# A nanobody interface with an mRNA interferase

The target is an mRNA interferase, a type of bacterial toxin that cleaves RNA. The site is a short helix and the neighbouring loops, where positively charged side chains lie beside exposed hydrophobic ones.

Target sequence, possibly one domain of the protein: MYRGEVWLVNLDPTVGTEISKKRPCIIVNDDAIGILPLKVIVPVTDWKERYAVRPWMVRLEPSTENSLAKVSGVDTFQIRSVSETRLVRKLGQISDSEMQLICQALAVVLNISHPIY

Starting nanobody (VHH): DVQLVESGGGLVQAGGSLRLSCAASGFTFSLQAMYWGRQAPGKGREWVSGISANSRLTYYASSVKGRFTISRDNAKNTLYLQMNNLKPEDTALYYCATDDLRYYFSEDWKVYWGQGTQVTVSS

Predicted complex (target, then binder):
């Protein structure tokens, strides 16, 4: 389980407007982080055109490498720290450029001031 | 209560211009994305354009890109659509919209719609 991998993750149970179900998620934590069996993930959903004006939504095209079935949205506002036991199976891997877009969106969500990112 | 009131529609000749406005109330306008949609006679509603809360992100349907410009004035709680080089195909009832935040992260994602303003483009 490494940064940039796409996994099927069981997000249930959830409360309120937390994104739920089993769905693709992307591991975003640094691989050298921590001794606890935890991963920080961002969930993937179907792309809707309205997401284009949400600064936390990242549009990904399907590719052989990322194994997404259709044009997708990465919802960085729904970032979660989860137990590794929630990760069901590996689906694929995102590119470095796709990860950079996700990190740019996370910086907006978390109000991280970084002049270069 | 969310209220969205569109204005600025009318009859215009092909090649002409119109500016639509949408007055918004009942929510924190400066914190929500806004959208324009339209519905031509006998057709389903389609998305035209969208704009983020701080105006840094915009979206346009391919049929209007380069001709329409979305903007907003957060001090006046007003959304705009500048429509240039209008075509008969742009004839529709135009609506502004904003997200219903109760459904922001659900698959049953919904919006509040205004009542619309009619745009008719003669050839």
């Amino acid at each position: 389980m490494y940064r940039g991998e796409v996994w099927l993750v069981n997000l249930d149970p959830t409360v309120g407007t937390e994104i739920s179900k089993k769905r693709p998620c992307i591991i975003v934590n640094d691989d050298a982080i921590g001794i606890l069996p935890l991963k920080v993930i961002v969930p993937v959903t179907d792309w809707k055109e309205r997401y284009a004006v949400r600064p936390w939504m990242v549009r990904l095209e399907p590719s052989t490498e990322n194994s997404l079935a259709k044009v997708s949205g990465v919802d960085t506002f729904q970032i979660r720290s989860v137990s590794e036991t929630r990760l069901v199976r590996k689906l694929g891997q995102i590119s470095d450029s796709e990860m950079q877009l996700i990190c740019q969106a996370l910086a907006v969500v978390l109000n991280i001031s970084h002049p270069i990112y | 209560d969310v209220q969205l009131v569109e204005s600025g529609g009318g009859l215009v000749q092909a090649g002409g211009s119109l500016r639509l406005s949408c007055a918004a109330s009942g929510f924190t306008f400066s914190l929500q994305a806004m959208y324009w949609g339209r519905q031509a006679p006998g057709k389903g509603r389609e998305w035209v354009s969208g704009i983020s809360a701080n105006s840094r992100l915009t979206y346009y349907a391919s049929s209007v890109k380069g001709r329409f410009t979305i903007s907003r004035d957060n001090a006046k709680n007003t959304l705009y659509l500048q429509m240039n080089n209008l075509k008969p195909e742009d004839t529709a009832l135009y609506y502004c919209a904003t997200d219903d935040l109760r459904y922001y992260f659900s698959e049953d994602w919904k919006v509040y719609w205004g009542q619309g303003t009619q745009v008719t483009v003669s050839s």

All structures and effects on binding described here are computed predictions, not laboratory measurements. Residues are numbered sequentially along each chain, without an antibody numbering scheme.

In the starting model, the binder's Y35 in CDR1 and S52 and L57 in CDR2 gather around target V53, while its Y59 hydrogen-bonds to target E49. CDR3 reaches several target residues, including R50, R54 and W56. Each trial makes one change to the reference, meaning the best design so far.

## CDR2 and the later part of CDR3

Trial 1, S52→G in CDR2, leaves predicted affinity about the same. Serine rests against target V53, whereas glycine, with no side chain, only grazes it. The serine contact seems to contribute little, and the starting design remains the reference.

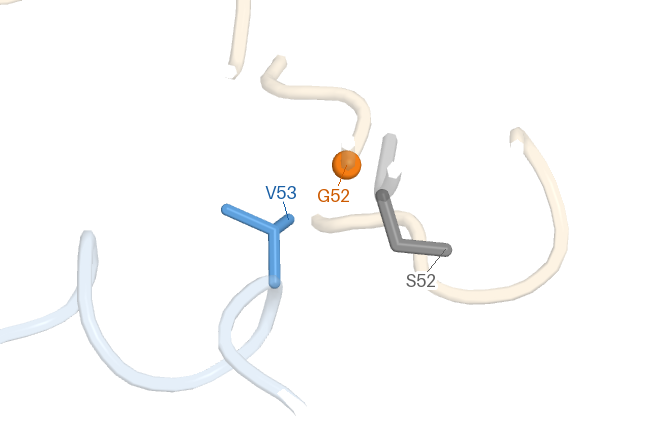
S52→G beside target V53, with the old side chain in gray, the new residue in orange and the target in blue. Throughout, dashed lines are the polar contacts of just the one model drawn; the description keeps to bonds found in a majority of the models.

In trial 2, K110→D in CDR3 is predicted to weaken binding. The lysine has no consistent contact with the target, yet the aspartate variant cannot be placed with confidence. Reversing the charge might disturb the loop, but the contacts do not explain the result. K110 stays.

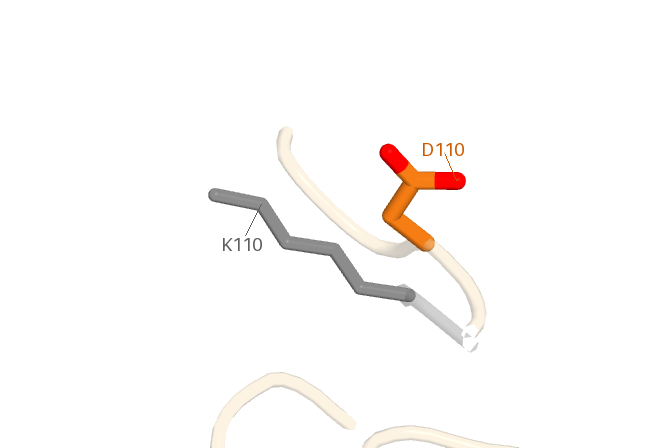
K110→D, with no target residue near enough to be drawn.

Trial 3 makes E107→Y in CDR3, and the modelled interface is about as good as before. Glutamate forms salt bridges with target K21 and R23. Tyrosine instead lies against R23, and the binder's Y104 loses its backbone hydrogen bond to target R54. The new packing may offset these losses, or the bridges may be worth little. The change is not kept.

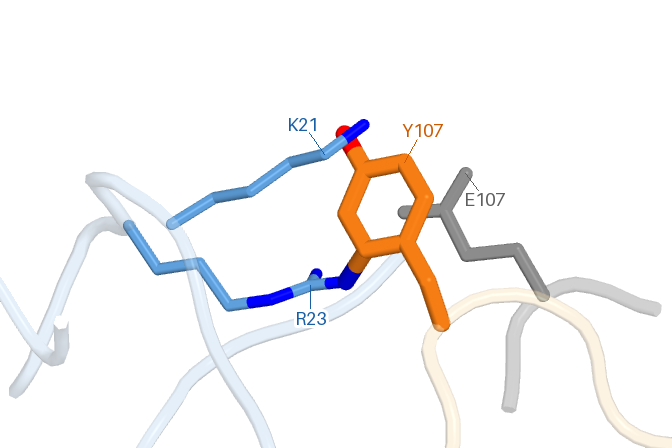
E107→Y with target K21 and R23.

With L57→R in CDR2, trial 4, predicted affinity is lower. Leucine sits against target V53 and P55, while the arginine variant has no reliable binding pose. A long, charged side chain is probably a poor match for this nonpolar patch, and leucine is retained.

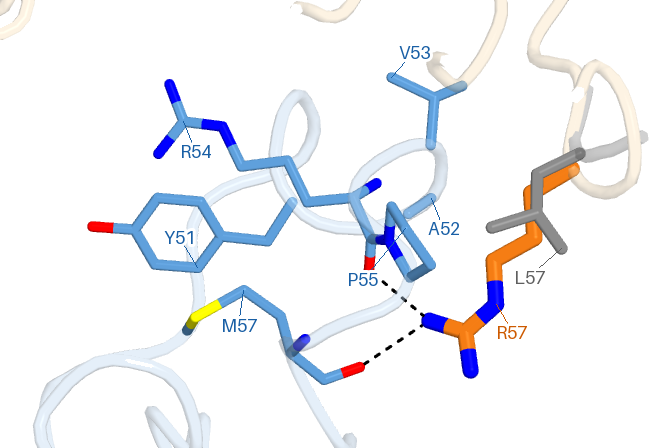
L57→R near target Y51, A52, V53, R54, P55 and M57.

## CDR1 and CDR3 along the target helix

Trial 5, Y104→D in CDR3, is predicted to diminish binding. Tyrosine lies against target R54 and W56 and has a backbone hydrogen bond to R54. With aspartate, the binder's placement becomes uncertain. An acid near an arginine might look attractive, but it apparently cannot replace the broad aromatic ring. The reference keeps Y104.

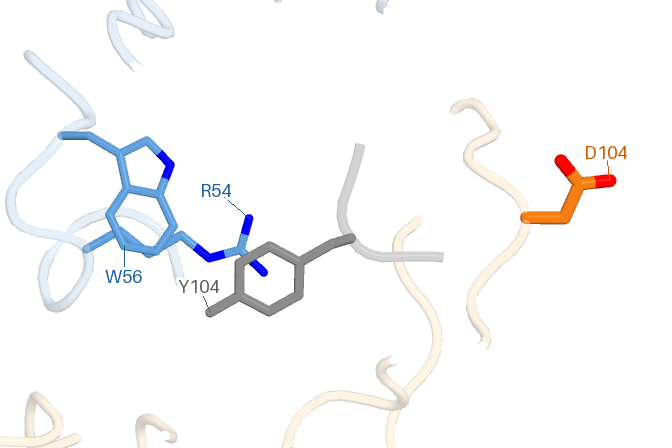
Y104→D, overlaid on the reference pose, with target R54 and W56.

Trial 6 introduces A33→V in CDR1, and the modelled interface deteriorates. Alanine just brushes target V53, and the valine variant yields no dependable pose. Two extra methyl groups close to the backbone may crowd this spot, so the small residue seems the better fit and stays.

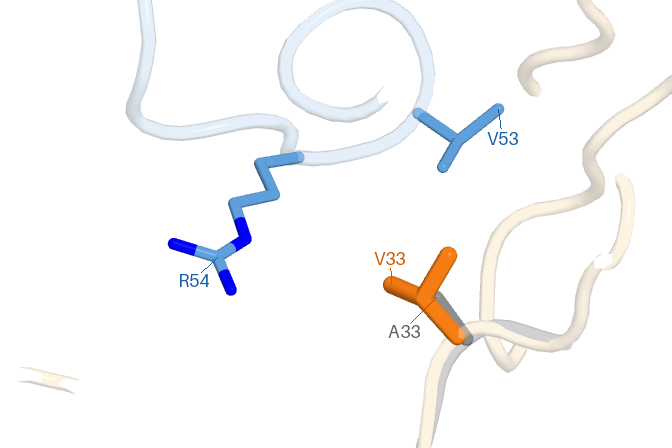
A33→V, superimposed on the reference pose, beside target V53 and R54.

In trial 7, W109→E in CDR3 is predicted to boost binding greatly. Tryptophan leans on target R50. Glutamate forms salt bridges with target K48 and R50, and both hydrogen-bonds to and rests against Y51. The binder's D99 also gains a bridge to R50, although its Y104 loses the backbone bond to target R54 and its F105 loses contact with target F77. Matching the positive charge here appears to outweigh those losses. This variant becomes the reference.

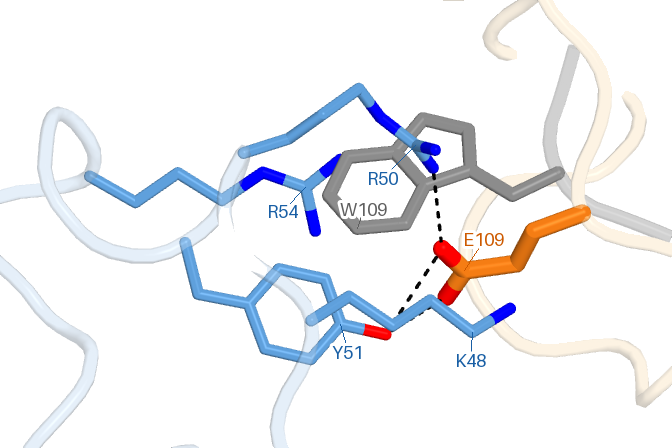
W109→E among target K48, R50, Y51 and R54.

Trial 8 makes D99→G in CDR3, and predicted affinity is far lower. In the reference, aspartate bridges both R50 and R54 of the target. Glycine can bridge neither, and the complex is no longer modelled with confidence. The carboxylate probably anchors the loop between the two arginines, and it is retained.

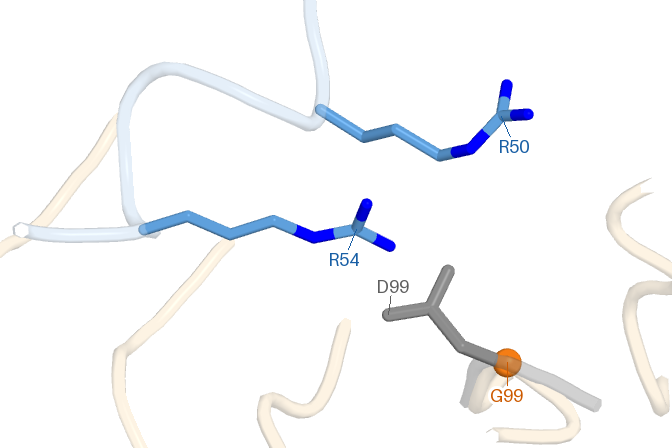
D99→G with target R50 and R54.

Y35→F in CDR1, trial 9, has little effect on predicted binding. Both rings lie against target R50 and V53, which suggests that the hydroxyl is dispensable. Elsewhere, binder Y104 gains contact with target T17, while binder V111 loses contact with target R50. The reference is unchanged.

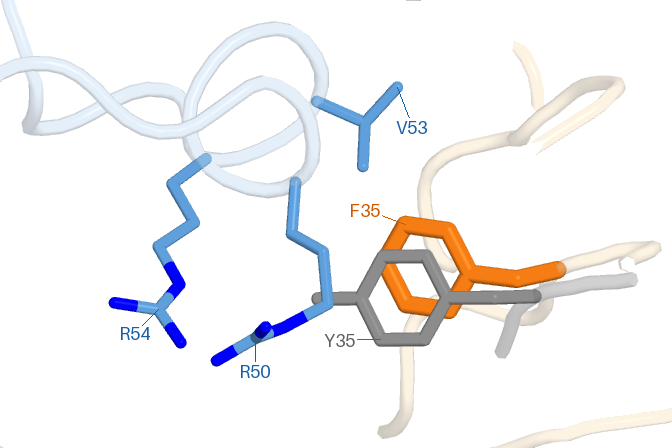
Y35→F beside target R50, V53 and R54.

## CDR2 and the middle of CDR3

In trial 10, S52→I in CDR2 is predicted to weaken binding sharply. Serine fits against target V53, but no convincing pose emerges with isoleucine. Since glycine is tolerated here in trial 1, the likely problem is bulk: a hydrophobic neighbour is no help if there is no room. S52 stays.

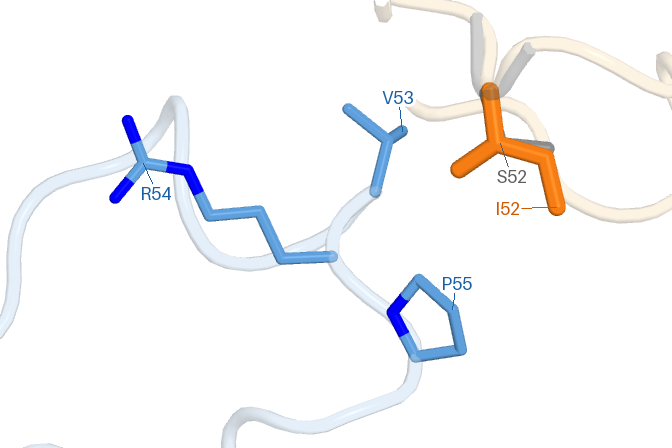
S52→I, laid onto the reference pose, with target V53, R54 and P55.

Trial 11 makes F105→Q in CDR3, and the modelled interface improves. In the current reference, phenylalanine sits against target I19 and D75. Glutamine makes only glancing contacts with target I19, T45, Y51, R54, M57, D75 and Q78, while the adjacent binder Y104 gains packing against target T17. A flexible amide may suit these partly polar surroundings better, though no firm contact of its own explains the gain. The new reference carries Q105 together with E109.

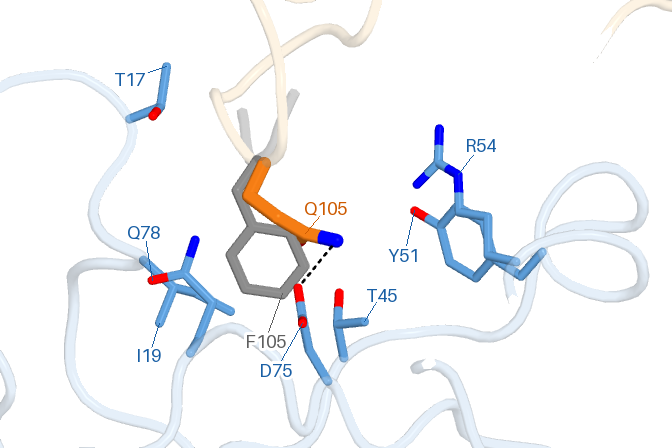
F105→Q among target T17, I19, T45, Y51, R54, D75 and Q78.

With Y104→Q in CDR3, trial 12, predicted affinity is much lower. Tyrosine now nestles against target T17, R54, W56 and D75, with hydrogen bonds to W56 and D75. Glutamine offers only a hydrogen bond to R54. Polarity alone appears insufficient without the ring's packing, and Y104 is kept.

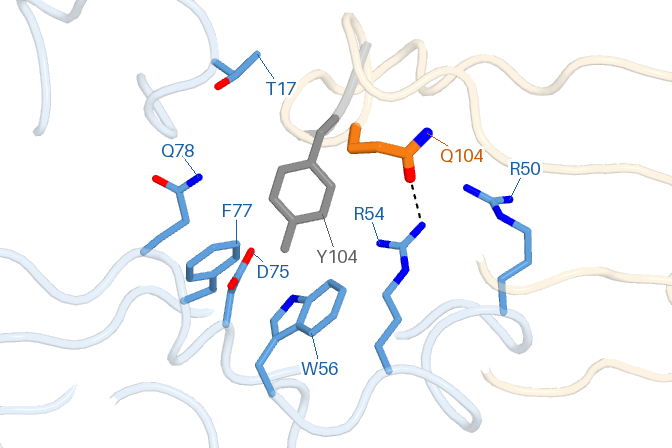
Y104→Q with target T17, R50, R54, W56, D75, F77 and Q78.

Trial 13, T58→R in CDR2, leaves predicted binding essentially level. Threonine and arginine both merely skim target V53, so the side chain probably points away from the interface. The same residue at neighbouring position 57 is unfavorable, which shows how local such tolerance is. T58 remains.

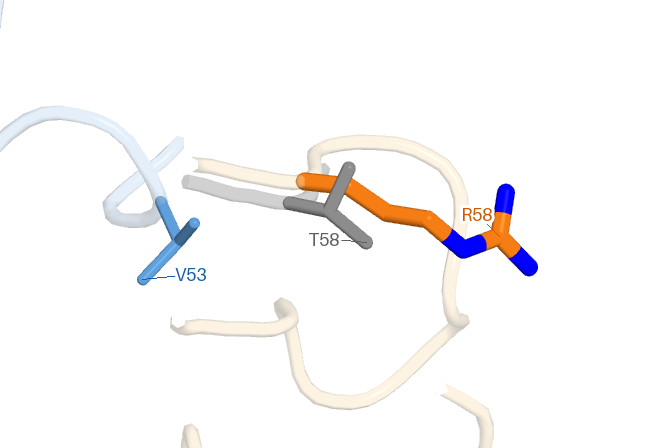
T58→R near target V53.

In trial 14, Y104→I in CDR3 is predicted to diminish binding. Isoleucine preserves packing against target R54 and W56, but lacks tyrosine's hydrogen bonds and its contacts with T17 and D75. Binder E109 also loses its hydrogen bond to target Y51. Taken with aspartate and glutamine, this suggests that the position needs both a broad surface and a polar tip. Tyrosine stays.

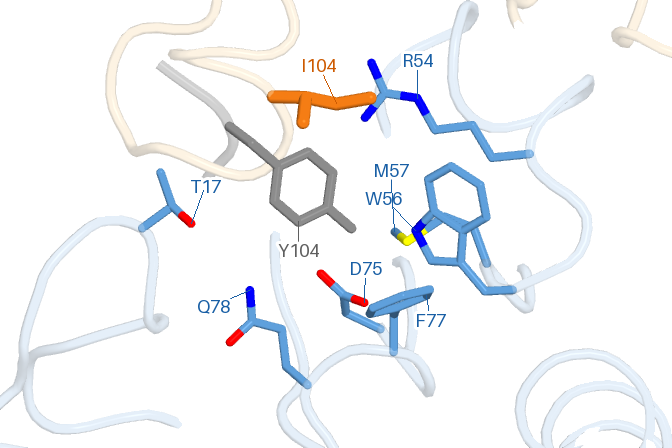
Y104→I among target T17, R54, W56, M57, D75, F77 and Q78.

## CDR3 opposite target R50

Trial 15 makes E109→D, and predicted affinity is about the same. In this reference, glutamate bridges target R50, and hydrogen-bonds to and packs against Y51. The shorter aspartate gives up that packing but keeps both polar interactions and adds a bridge to target K48. Charge seems to matter more than length. The reference keeps E109.

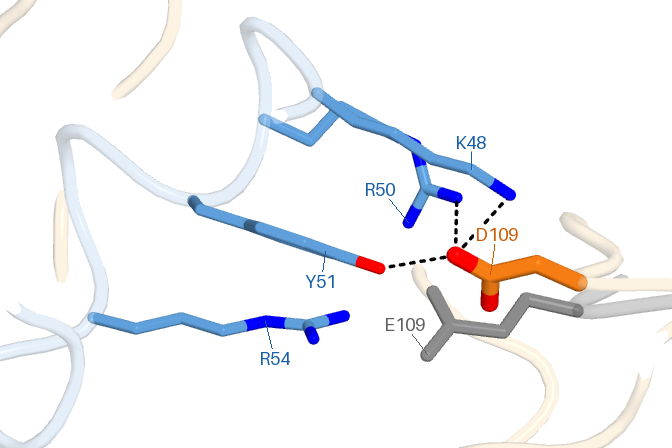
E109→D with target K48, R50, Y51 and R54.

With D99→W in trial 16, the modelled interface deteriorates severely. Aspartate's salt bridges to target R50 and R54 give way to packing against R50 alone. Binder Y35 gains a hydrogen bond to the R50 backbone, but binder W47 and Y104 lose their packing against R50 and R54 respectively, and E109 loses its bond to target Y51. Because tiny glycine and bulky tryptophan both fare badly, the missing charge is the likeliest shared cause. D99 is retained.

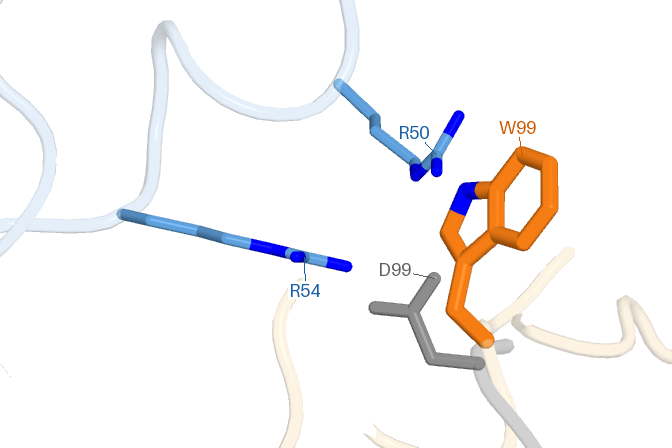
D99→W beside target R50 and R54.

## The whole interface

The best design of the series is the trial 11 variant, which carries W109→E and F105→Q. Its predicted affinity is far higher than that of the starting design, and its interface is modelled with moderate confidence.

Final nanobody: DVQLVESGGGLVQAGGSLRLSCAASGFTFSLQAMYWGRQAPGKGREWVSGISANSRLTYYASSVKGRFTISRDNAKNTLYLQMNNLKPEDTALYYCATDDLRYYQSEDEKVYWGQGTQVTVSS

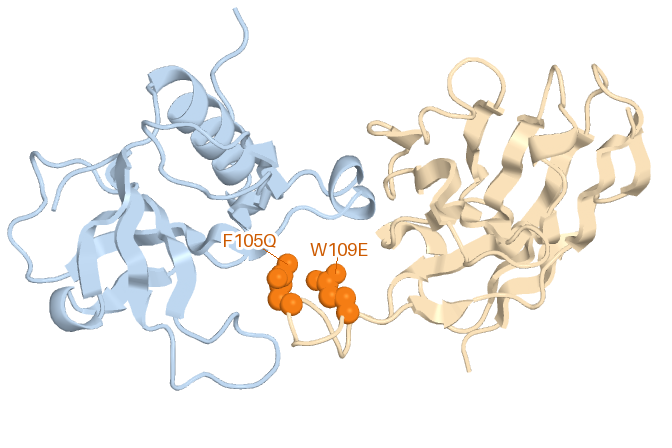
The final complex, with the target in pale blue, the binder in pale orange and the side chains that differ from the start as orange spheres.

Against this target, the predictions favor acidic CDR3 residues facing the basic helix: aspartate at binder position 99 for target R50 and R54, and either glutamate or aspartate at 109 for target R50 and Y51. They favor tyrosine at 104, which combines packing with hydrogen bonds to target W56 and D75, and glutamine over phenylalanine at 105.

Around target V53, they favor small residues at binder positions 33 and 52 and leucine at 57, with either tyrosine or phenylalanine at 35. Binder Y59 contacts target E49 and A52, and binder W47 and V111 rest against target R50, but these positions are untested. Binder positions 58 and 107 tolerate the changes tried.

The changes to avoid, according to the predictions, are removing the acid at 99, replacing the tyrosine at 104 with a smaller nonaromatic residue, adding branched bulk at 33 or 52, and placing arginine at 57 or aspartate at 110. Negative charge is expected to help where it can pair with the target's basic side chains without displacing essential packing.